The starting design was a 68-residue helical minibinder that lay with its first and third helices against a TerB family tellurite resistance protein from Bacilli. All structures and outcomes here were predicted by computation, not measured.

Target sequence: MKKLTTEQSFEYYLSSLCMLGMHTINLSDEEIEYEIFEELAIDYPAALSPYTRELLVDNDIIDRELSLLSKQLQTKLFELDGGILWKVKALRTTPEWKEVLRLSDEIKGLIHQQWTDEELDYLLGK

Starting binder sequence: MNFYRRFKALLREIAAIGSEEDVSEAEREVDELEEEAKESPGYTPRYQMAKASFEYDRDELRAALAAQ

Structure prediction before any mutation:
């Protein structure tokens, strides 16, 4: 069976992080439903999985600190998923979601400290 | 969509599997999902990522069970 390339795995990893951030609070209800409760909901379990994190560490795309933060993000999403806070109103208003959004922004910030936009395009195969 | 939900449940709960029998049952469920996915046009990178993630966690779990 064919495995994903490192570029494809990084694309899903980074895309999942980009769906989540403090900016998400300001999206419309319809945008949040689609981006978080449909697209992200499908992607995050694998995009933030141990497989993906170790692949990215082994290829020097993220370091161990970023890998640990990404594990924490996956865990927090698993804790929210399917529960009473898994809805748009809770995303905008609860401290549990605020922490998820802030953690995603922290991870993205560290990625952008390590890589320029041009370097990220290269790592994504653009 | 429905089979990604099944993969999510497997990835969420795999750390709680405490026996080789339950690991083998999870594997059988993944094999069923794979057969369903192969019948779909555009057998997709998302499916491949989900399966690779399950196999990684399965291998880690089996190693941990063997070490007990």
């Amino acid at each position: 069976m064919k495995k994903l390339t490192t570029e494809q795995s990084f694309e899903y990893y980074l895309s999942s992080l980009c769906m989540l951030g403090m900016h998400t609070i300001n999206l419309s209800d319809e945008e949040i439903e689609y981006e978080i409760f449909e697209e992200l909901a499908i992607d995050y379990p694998a995009a933030l999985s141990p497989y993906t994190r170790e692949l990215l560490v082994d290829n020097d795309i993220i370091d161990r600190e970023l890998s640990l933060l990404s594990k924490q993000l996956q865990t927090k999403l698993f804790e929210l998923d399917g529960g009473i806070l898994w809805k748009v109103k809770a995303l905008r208003t609860t401290p549990e979601w605020k922490e998820v959004l802030r953690l995603s922004d922290e991870i993205k910030g560290l990625i952008h400290q390590q890589w320029t936009d041009e370097e990220l395009d290269y790592l994504l195969g653009k | 969509m429905n089979f990604y939900r099944r993969f999510k449940a497997l990835l969420r709960e795999i750390a709680a599997i405490g026996s080789e029998e339950d690991v083998s049952e999870a594997e059988r469920e993944v094999d069923e999902l794979e057969e369903e996915a192969k019948e779909s046009p555009g057998y997709t990178p998302r499916y491949q990522m989900a399966k690779a993630s399950f196999e990684y966690d399965r291998d880690e779990l089996r190693a941990a069970l063997a070490a007990q």

On the binder's first helix, Tyr4 and Leu11 rested on target Ile42 and Pro45, while Lys8 and Arg12 reached target Asp81 and Phe78. On its third, Arg46 paired with target Glu39 and Asp43, Met49 lay against target Leu4 and Tyr12, and Ala52, Ser53 and Tyr56 covered the stretch around target Tyr51. Each design was built on the best so far, the incumbent, and compared with it.

Carrying Glu34Tyr and Ser53Tyr, the binder was predicted to be far weaker than the start. Ser53 had hydrogen-bonded to target Ser49, whereas Glu34 only grazed target Met1. No reliable pose emerged, so crowding by a ring at position 53 was only a plausible guess.

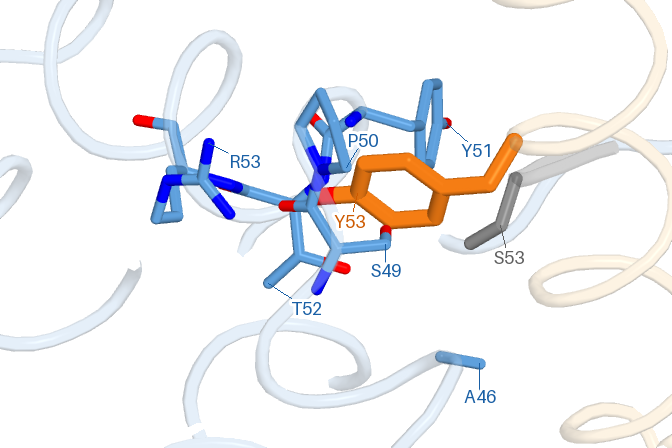
Ser53Tyr, overlaid on the earlier pose, with the old side chain gray, the new one orange, and target residues including Ala46, Ser49 and Tyr51 blue. Each close-up shows one of several predicted models, with close polar atoms joined by dashes; the text counts only contacts that most of the models share.

If tested, Arg12Tyr with Ala52Leu was expected to come out far behind the incumbent. Arg12 had hydrogen-bonded to the target backbone at Phe78 and Asp81, and Ala52 had sat against target Tyr51. Leucine may have been too bulky there, but the complex could not be modelled with confidence.

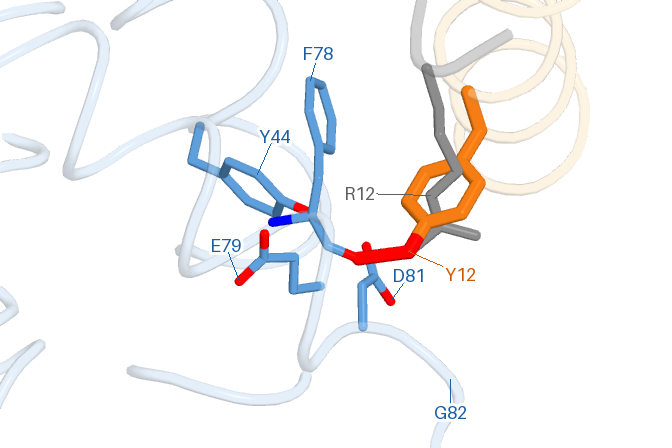
Arg12Tyr beside target Tyr44, Phe78 and Asp81.

Arg12Phe was evaluated alone, and the computed call was neutral, leaving the incumbent in place. The ring gave up arginine's hydrogen bonds and lay against target Tyr44, Pro45 and Phe78, apparently an even trade of polar for nonpolar contact.

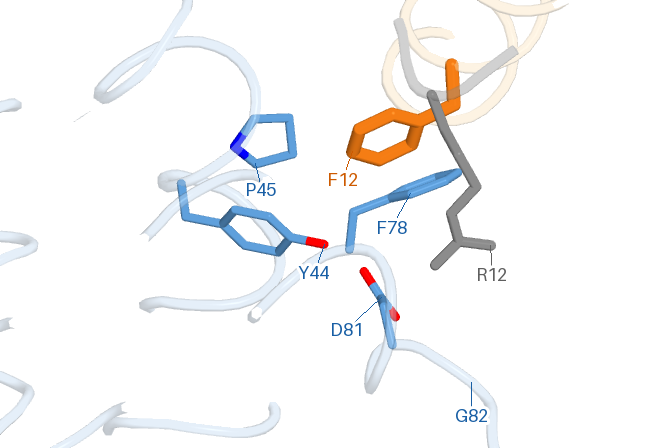
Arg12Phe among target Tyr44, Pro45 and Phe78.

With Tyr4Asn and Phe7Ile, the binder was predicted to be far stronger, and it became the incumbent. Asn4 kept tyrosine's contact with target Ile42, which Ile7 now brushed, whereas Phe7 had lacked a steady partner. Binder Lys8 shifted its packing from target Pro45 to Ala41, and binder Ala15 reached target Phe78. Shedding two rings perhaps let the helix settle better, though neither replacement could be credited alone.

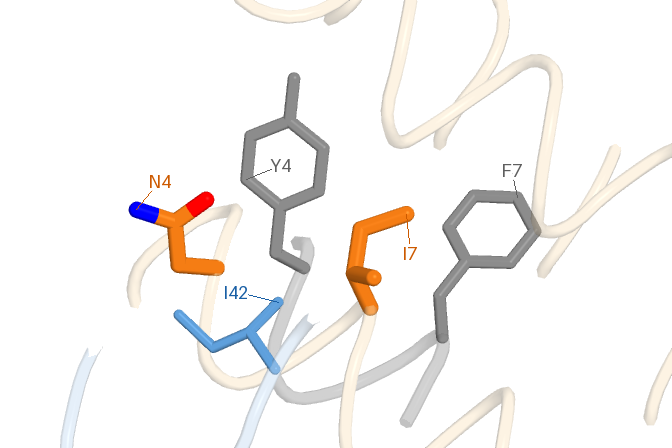
Tyr4Asn and Phe7Ile near target Ile42, with the old binder overlaid on the new pose.

Ala52Gln with Asp57Met was expected to fall far behind the incumbent. Gln52 kept alanine's contact with target Tyr51, reached target Lys3, and hydrogen-bonded to the target's Tyr51 and Leu4 backbone. Met57 leaned on target Pro50, which aspartate had only skimmed. Binder Gln48 lost its hydrogen bond to the target's Lys2 backbone, but the contacts hardly explained so large a drop.

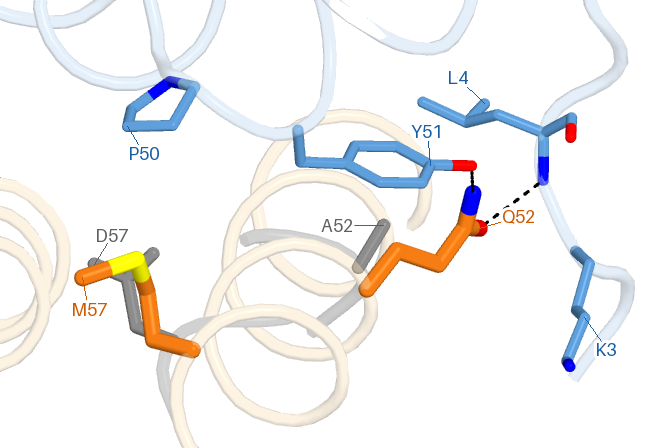
Ala52Gln and Asp57Met with target Lys3, Leu4, Pro50 and Tyr51.

For Ile7Lys with Glu34Phe, the prediction was strongly unfavorable. The old residues had only brushed target Ile42 and Met1, respectively, and the new design had no dependable pose. A charge beside the nonpolar Ile42 was one possible cause.

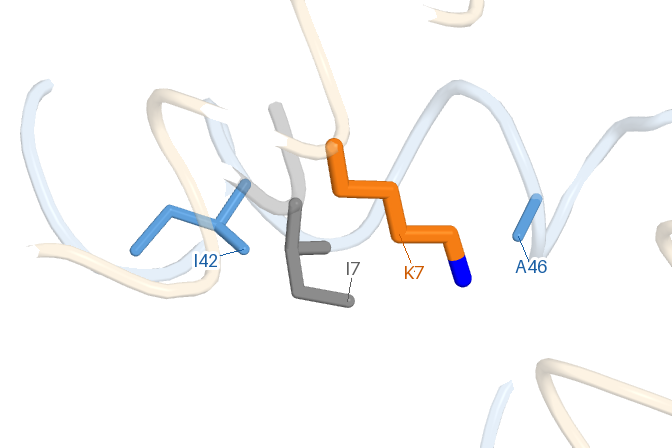
Ile7Lys, overlaid on the earlier pose, near target Ile42 and Ala46.

Carrying Lys38Glu and Glu55Ala, the binder was modelled as weaker than the incumbent. Glu38 made fuller contact with target Met1 than lysine had, but Ala55 lost glutamate's light touch on target Lys3. Binder Gln48 again lost its backbone hydrogen bond, suggesting a poorer hold on the target's N-terminus.

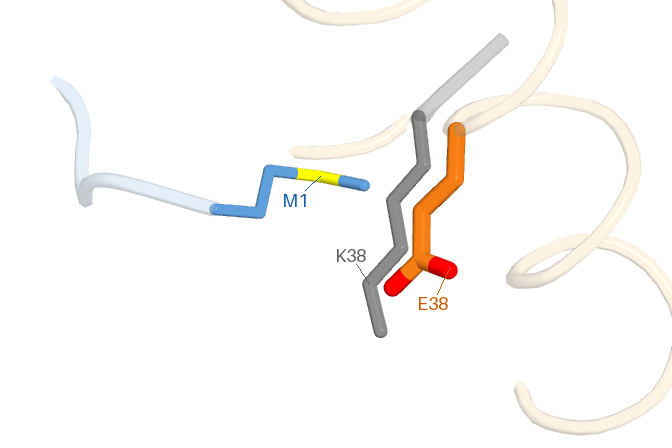
Lys38Glu beside target Met1.

In a test, Thr44Ser with Gln48Leu would be expected to trail the incumbent badly. Both old residues had touched target Met1, and neither new one did. Leu48 lay against target Lys2 and Leu4, but its hydrocarbon side chain could not reproduce glutamine's hydrogen bond, which may have contributed to the loss.

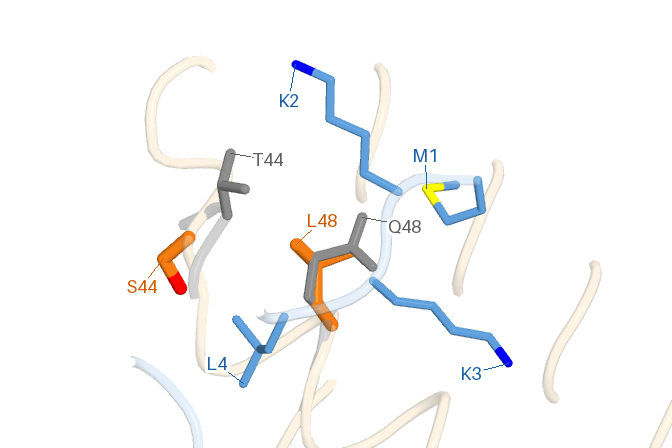
Gln48Leu and Thr44Ser along target Met1 to Leu4.

The computed verdict on Leu11Arg with Glu55Asp was strongly unfavorable. Leu11 had covered target Pro45 and Ala46. Arginine left Ala46 while gaining a salt bridge to target Asp81 and a hydrogen bond to the target's Ala41 backbone, and the shorter Asp55 lost target Lys3. The new polar bonds apparently could not repay what was given up.

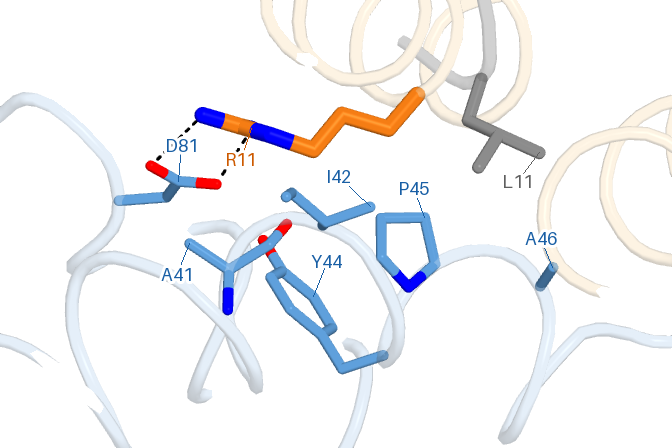
Leu11Arg among target Ala41, Pro45, Ala46 and Asp81.

With Ser24Ala and Gln48Glu, predicted binding was about the same, and the incumbent stayed. Position 24 had no lasting target contact either way. Glu48 held target Leu4 but lost target Met1 and the bond to the Lys2 backbone, so losing that bond was unlikely to explain the earlier drops by itself.

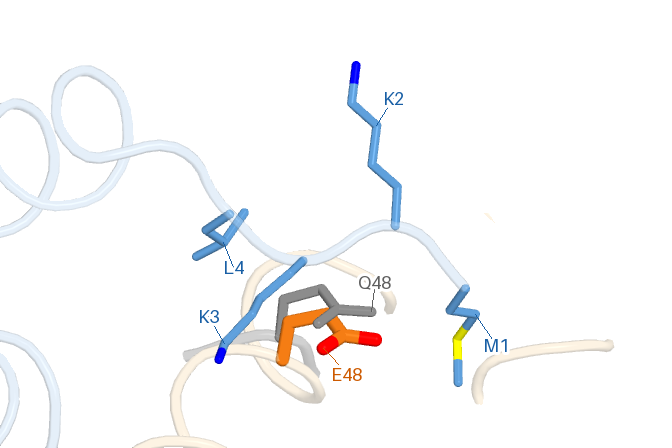
Gln48Glu beside target Met1, Lys2 and Leu4.

Arg5Gln with Arg12Phe was expected to come out ahead, and this design became the incumbent. Position 5 remained off the interface. Phe12 kept the contact with target Phe78 and lay against target Asp81, with which Arg12 had by then formed a salt bridge. Since Arg12Phe had been neutral earlier, the gain could have reflected Gln5 or the altered first helix.

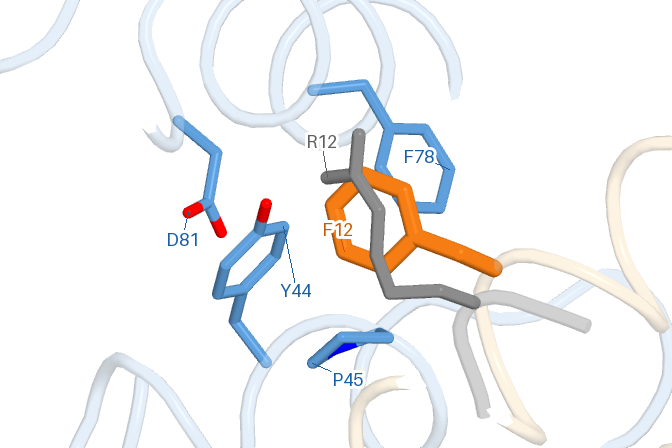
Arg12Phe with target Tyr44, Pro45, Phe78 and Asp81.

Arg46Asn and Ser53Val were evaluated together, and the predicted effect was strongly unfavorable. Arg46 had formed salt bridges with target Glu39 and Asp43, whereas the short, neutral asparagine only skimmed that patch. Val53 exchanged serine's hydrogen bond for packing around target Ser49. The lost charge pairing seemed the likelier cause.

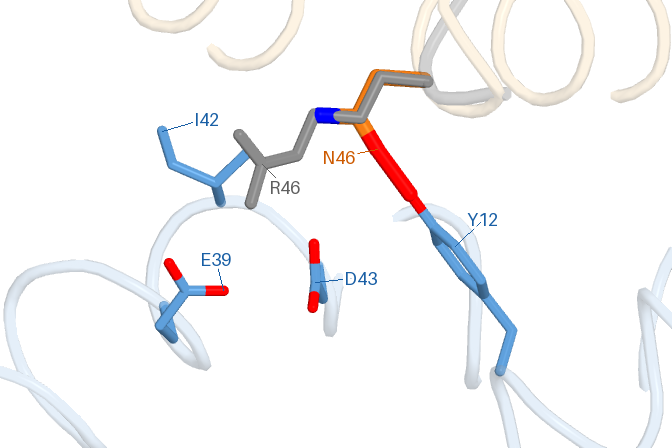
Arg46Asn facing target Tyr12, Glu39, Ile42 and Asp43.

Carrying Leu11Glu and Arg46Met, the binder was predicted to be far weaker, and it could not be placed reliably. Glutamate put a charge where leucine had covered target Pro45 and Ala46, while methionine removed the charge facing target Glu39 and Asp43. Either mismatch could have been costly.

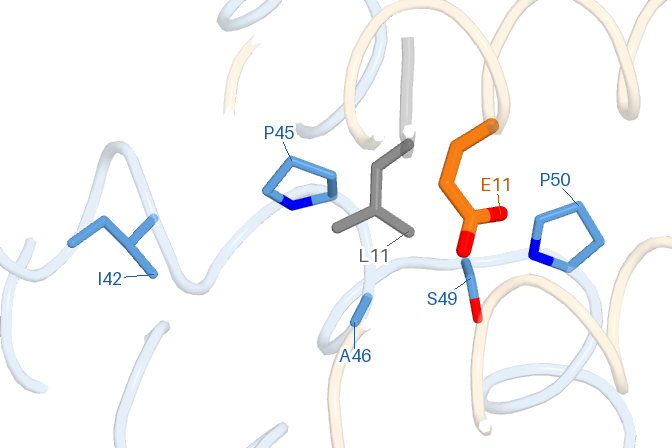
Leu11Glu near target Ile42, Pro45 and Ala46.

If tested, Asn4Leu with Ser53Phe was expected to finish far behind the incumbent. Asn4 had touched target Ile42, and Ser53 had bonded to target Ser49. As with tyrosine at position 53, no trustworthy pose was found, which hinted at too little room for a ring.

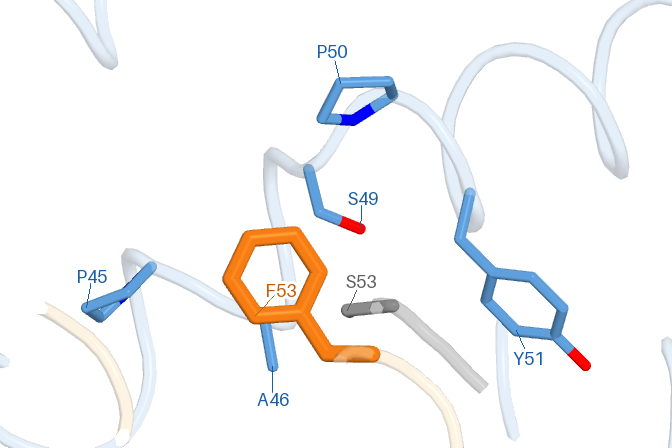
Ser53Phe near target Ala46, Ser49 and Tyr51.

For Phe12Tyr with Ala52Val, the computed call was unfavorable. Position 12 still met target Phe78 and Asp81, and position 52 still met target Tyr51, but binder Ser53 lost its hydrogen bond. The branched valine may have nudged its neighbor, although tyrosine's added hydroxyl could not be excluded.

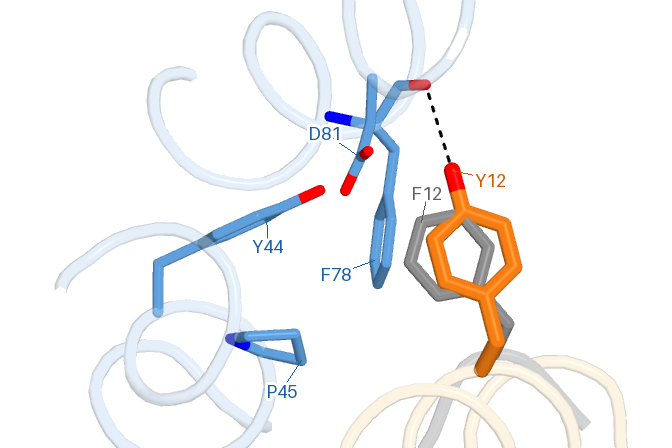
Phe12Tyr beside target Phe78 and Asp81.

With Ser53Val alone, the binder was modelled as about equal to the incumbent, which was retained. Contacts with target Ala46, Ser49 and Tyr51 seemed to compensate for serine's hydrogen bond to Ser49. That pointed to Arg46Asn as the damaging half of the earlier pair.

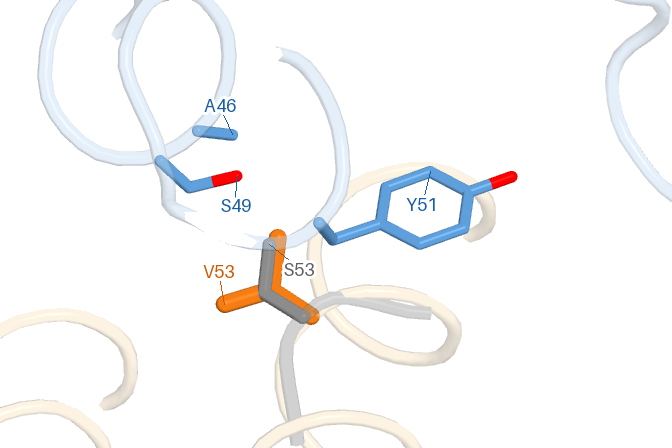
Ser53Val among target Ala46, Ser49 and Tyr51.

Phe12Ala with Tyr47Phe was expected to come out behind the incumbent. Phe47 touched target Met1 as tyrosine had, but Ala12 no longer reached target Phe78 or Asp81, and binder Ala15 also lost Phe78. Uncovering that aromatic patch was the probable cost.

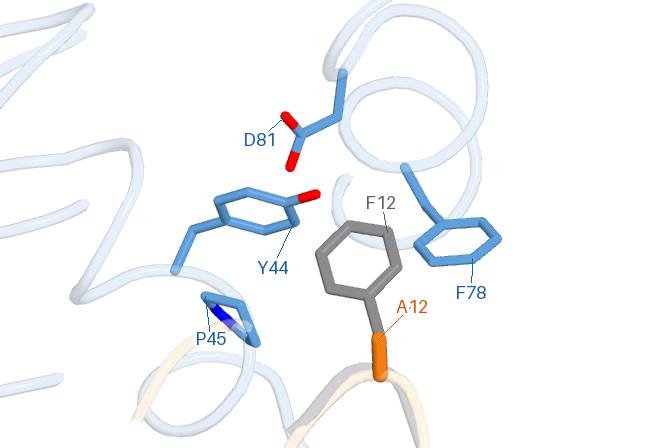
Phe12Ala opposite target Tyr44, Pro45, Phe78 and Asp81.

The prediction for Pro45Ile with Arg46Glu was strongly unfavorable, and no convincing complex emerged. Binder Pro45 had rested on target Tyr12, and Arg46 had paired with target Glu39 and Asp43. Those carboxylates would presumably have repelled a glutamate.

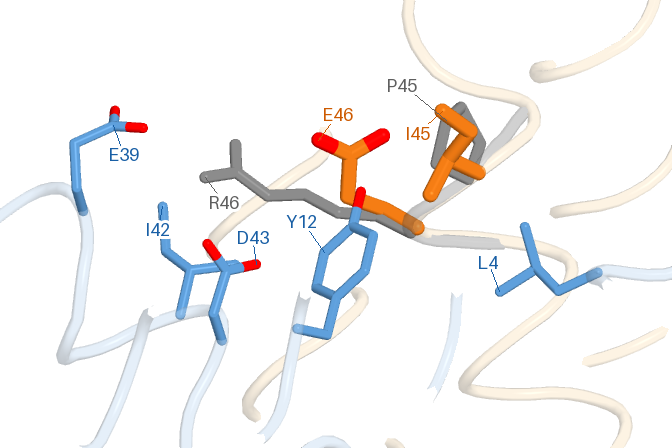
Arg46Glu and Pro45Ile, overlaid on the earlier pose, near target Tyr12, Glu39 and Asp43.

Carrying Pro45Leu, the binder was predicted to be stronger, and it became the incumbent. Leucine kept proline's contact with target Tyr12, while binder Arg46 gained that ring and binder Met49 gained target Ser9 and Tyr51. A larger nonpolar residue, comfortable in a helix, may have seated the whole segment more snugly.

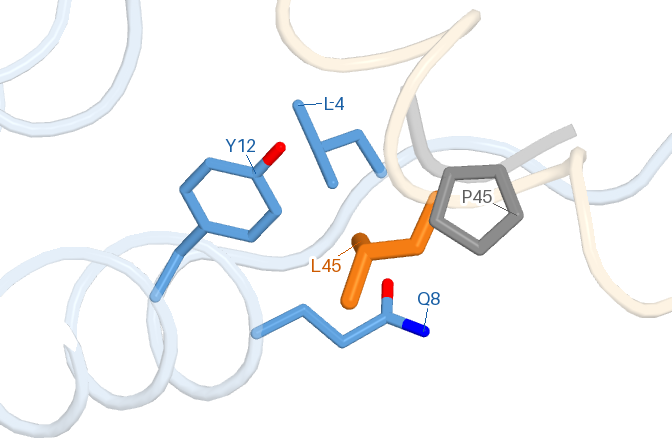
Pro45Leu beside target Leu4, Gln8 and Tyr12.

That design was the best overall, with predicted binding far better than the start's. It carried Tyr4Asn, Arg5Gln, Phe7Ile, Arg12Phe and Pro45Leu, and its interface was modelled with confidence.

Final binder sequence: MNFNQRIKALLFEIAAIGSEEDVSEAEREVDELEEEAKESPGYTLRYQMAKASFEYDRDELRAALAAQ

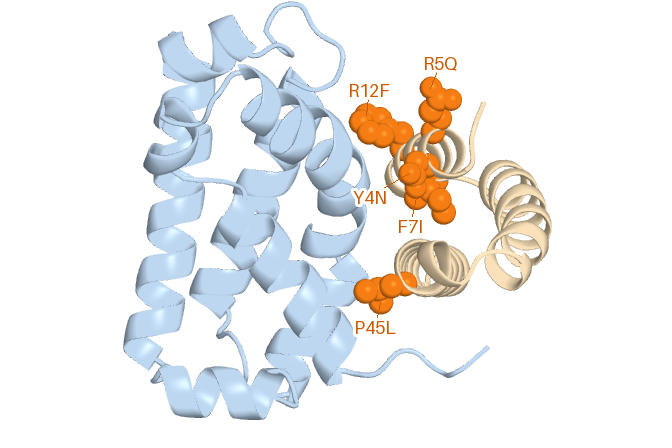
The whole final complex, with the target pale blue, the binder pale orange, and side chains differing from the start as orange spheres.

On the binder's first helix, the predictions favored Asn4 and Ile7 together over two aromatics near target Ile42, a nonpolar Leu11 on target Pro45 and Ala46, and a large residue such as Phe12 on target Phe78. On the third, they favored Leu45 against target Tyr12 and the long, positive Arg46 at target Glu39 and Asp43, followed by small residues: alanine at 52 and serine or valine at 53. Position 48 accepted glutamine or glutamate. Binder Lys8, Met49 and Tyr56 also carried the interface but were never varied. The things to avoid, inferred from paired replacements, were charge at binder positions 7 and 11, loss of the positive charge at 46, extra bulk at 52 and a ring at 53.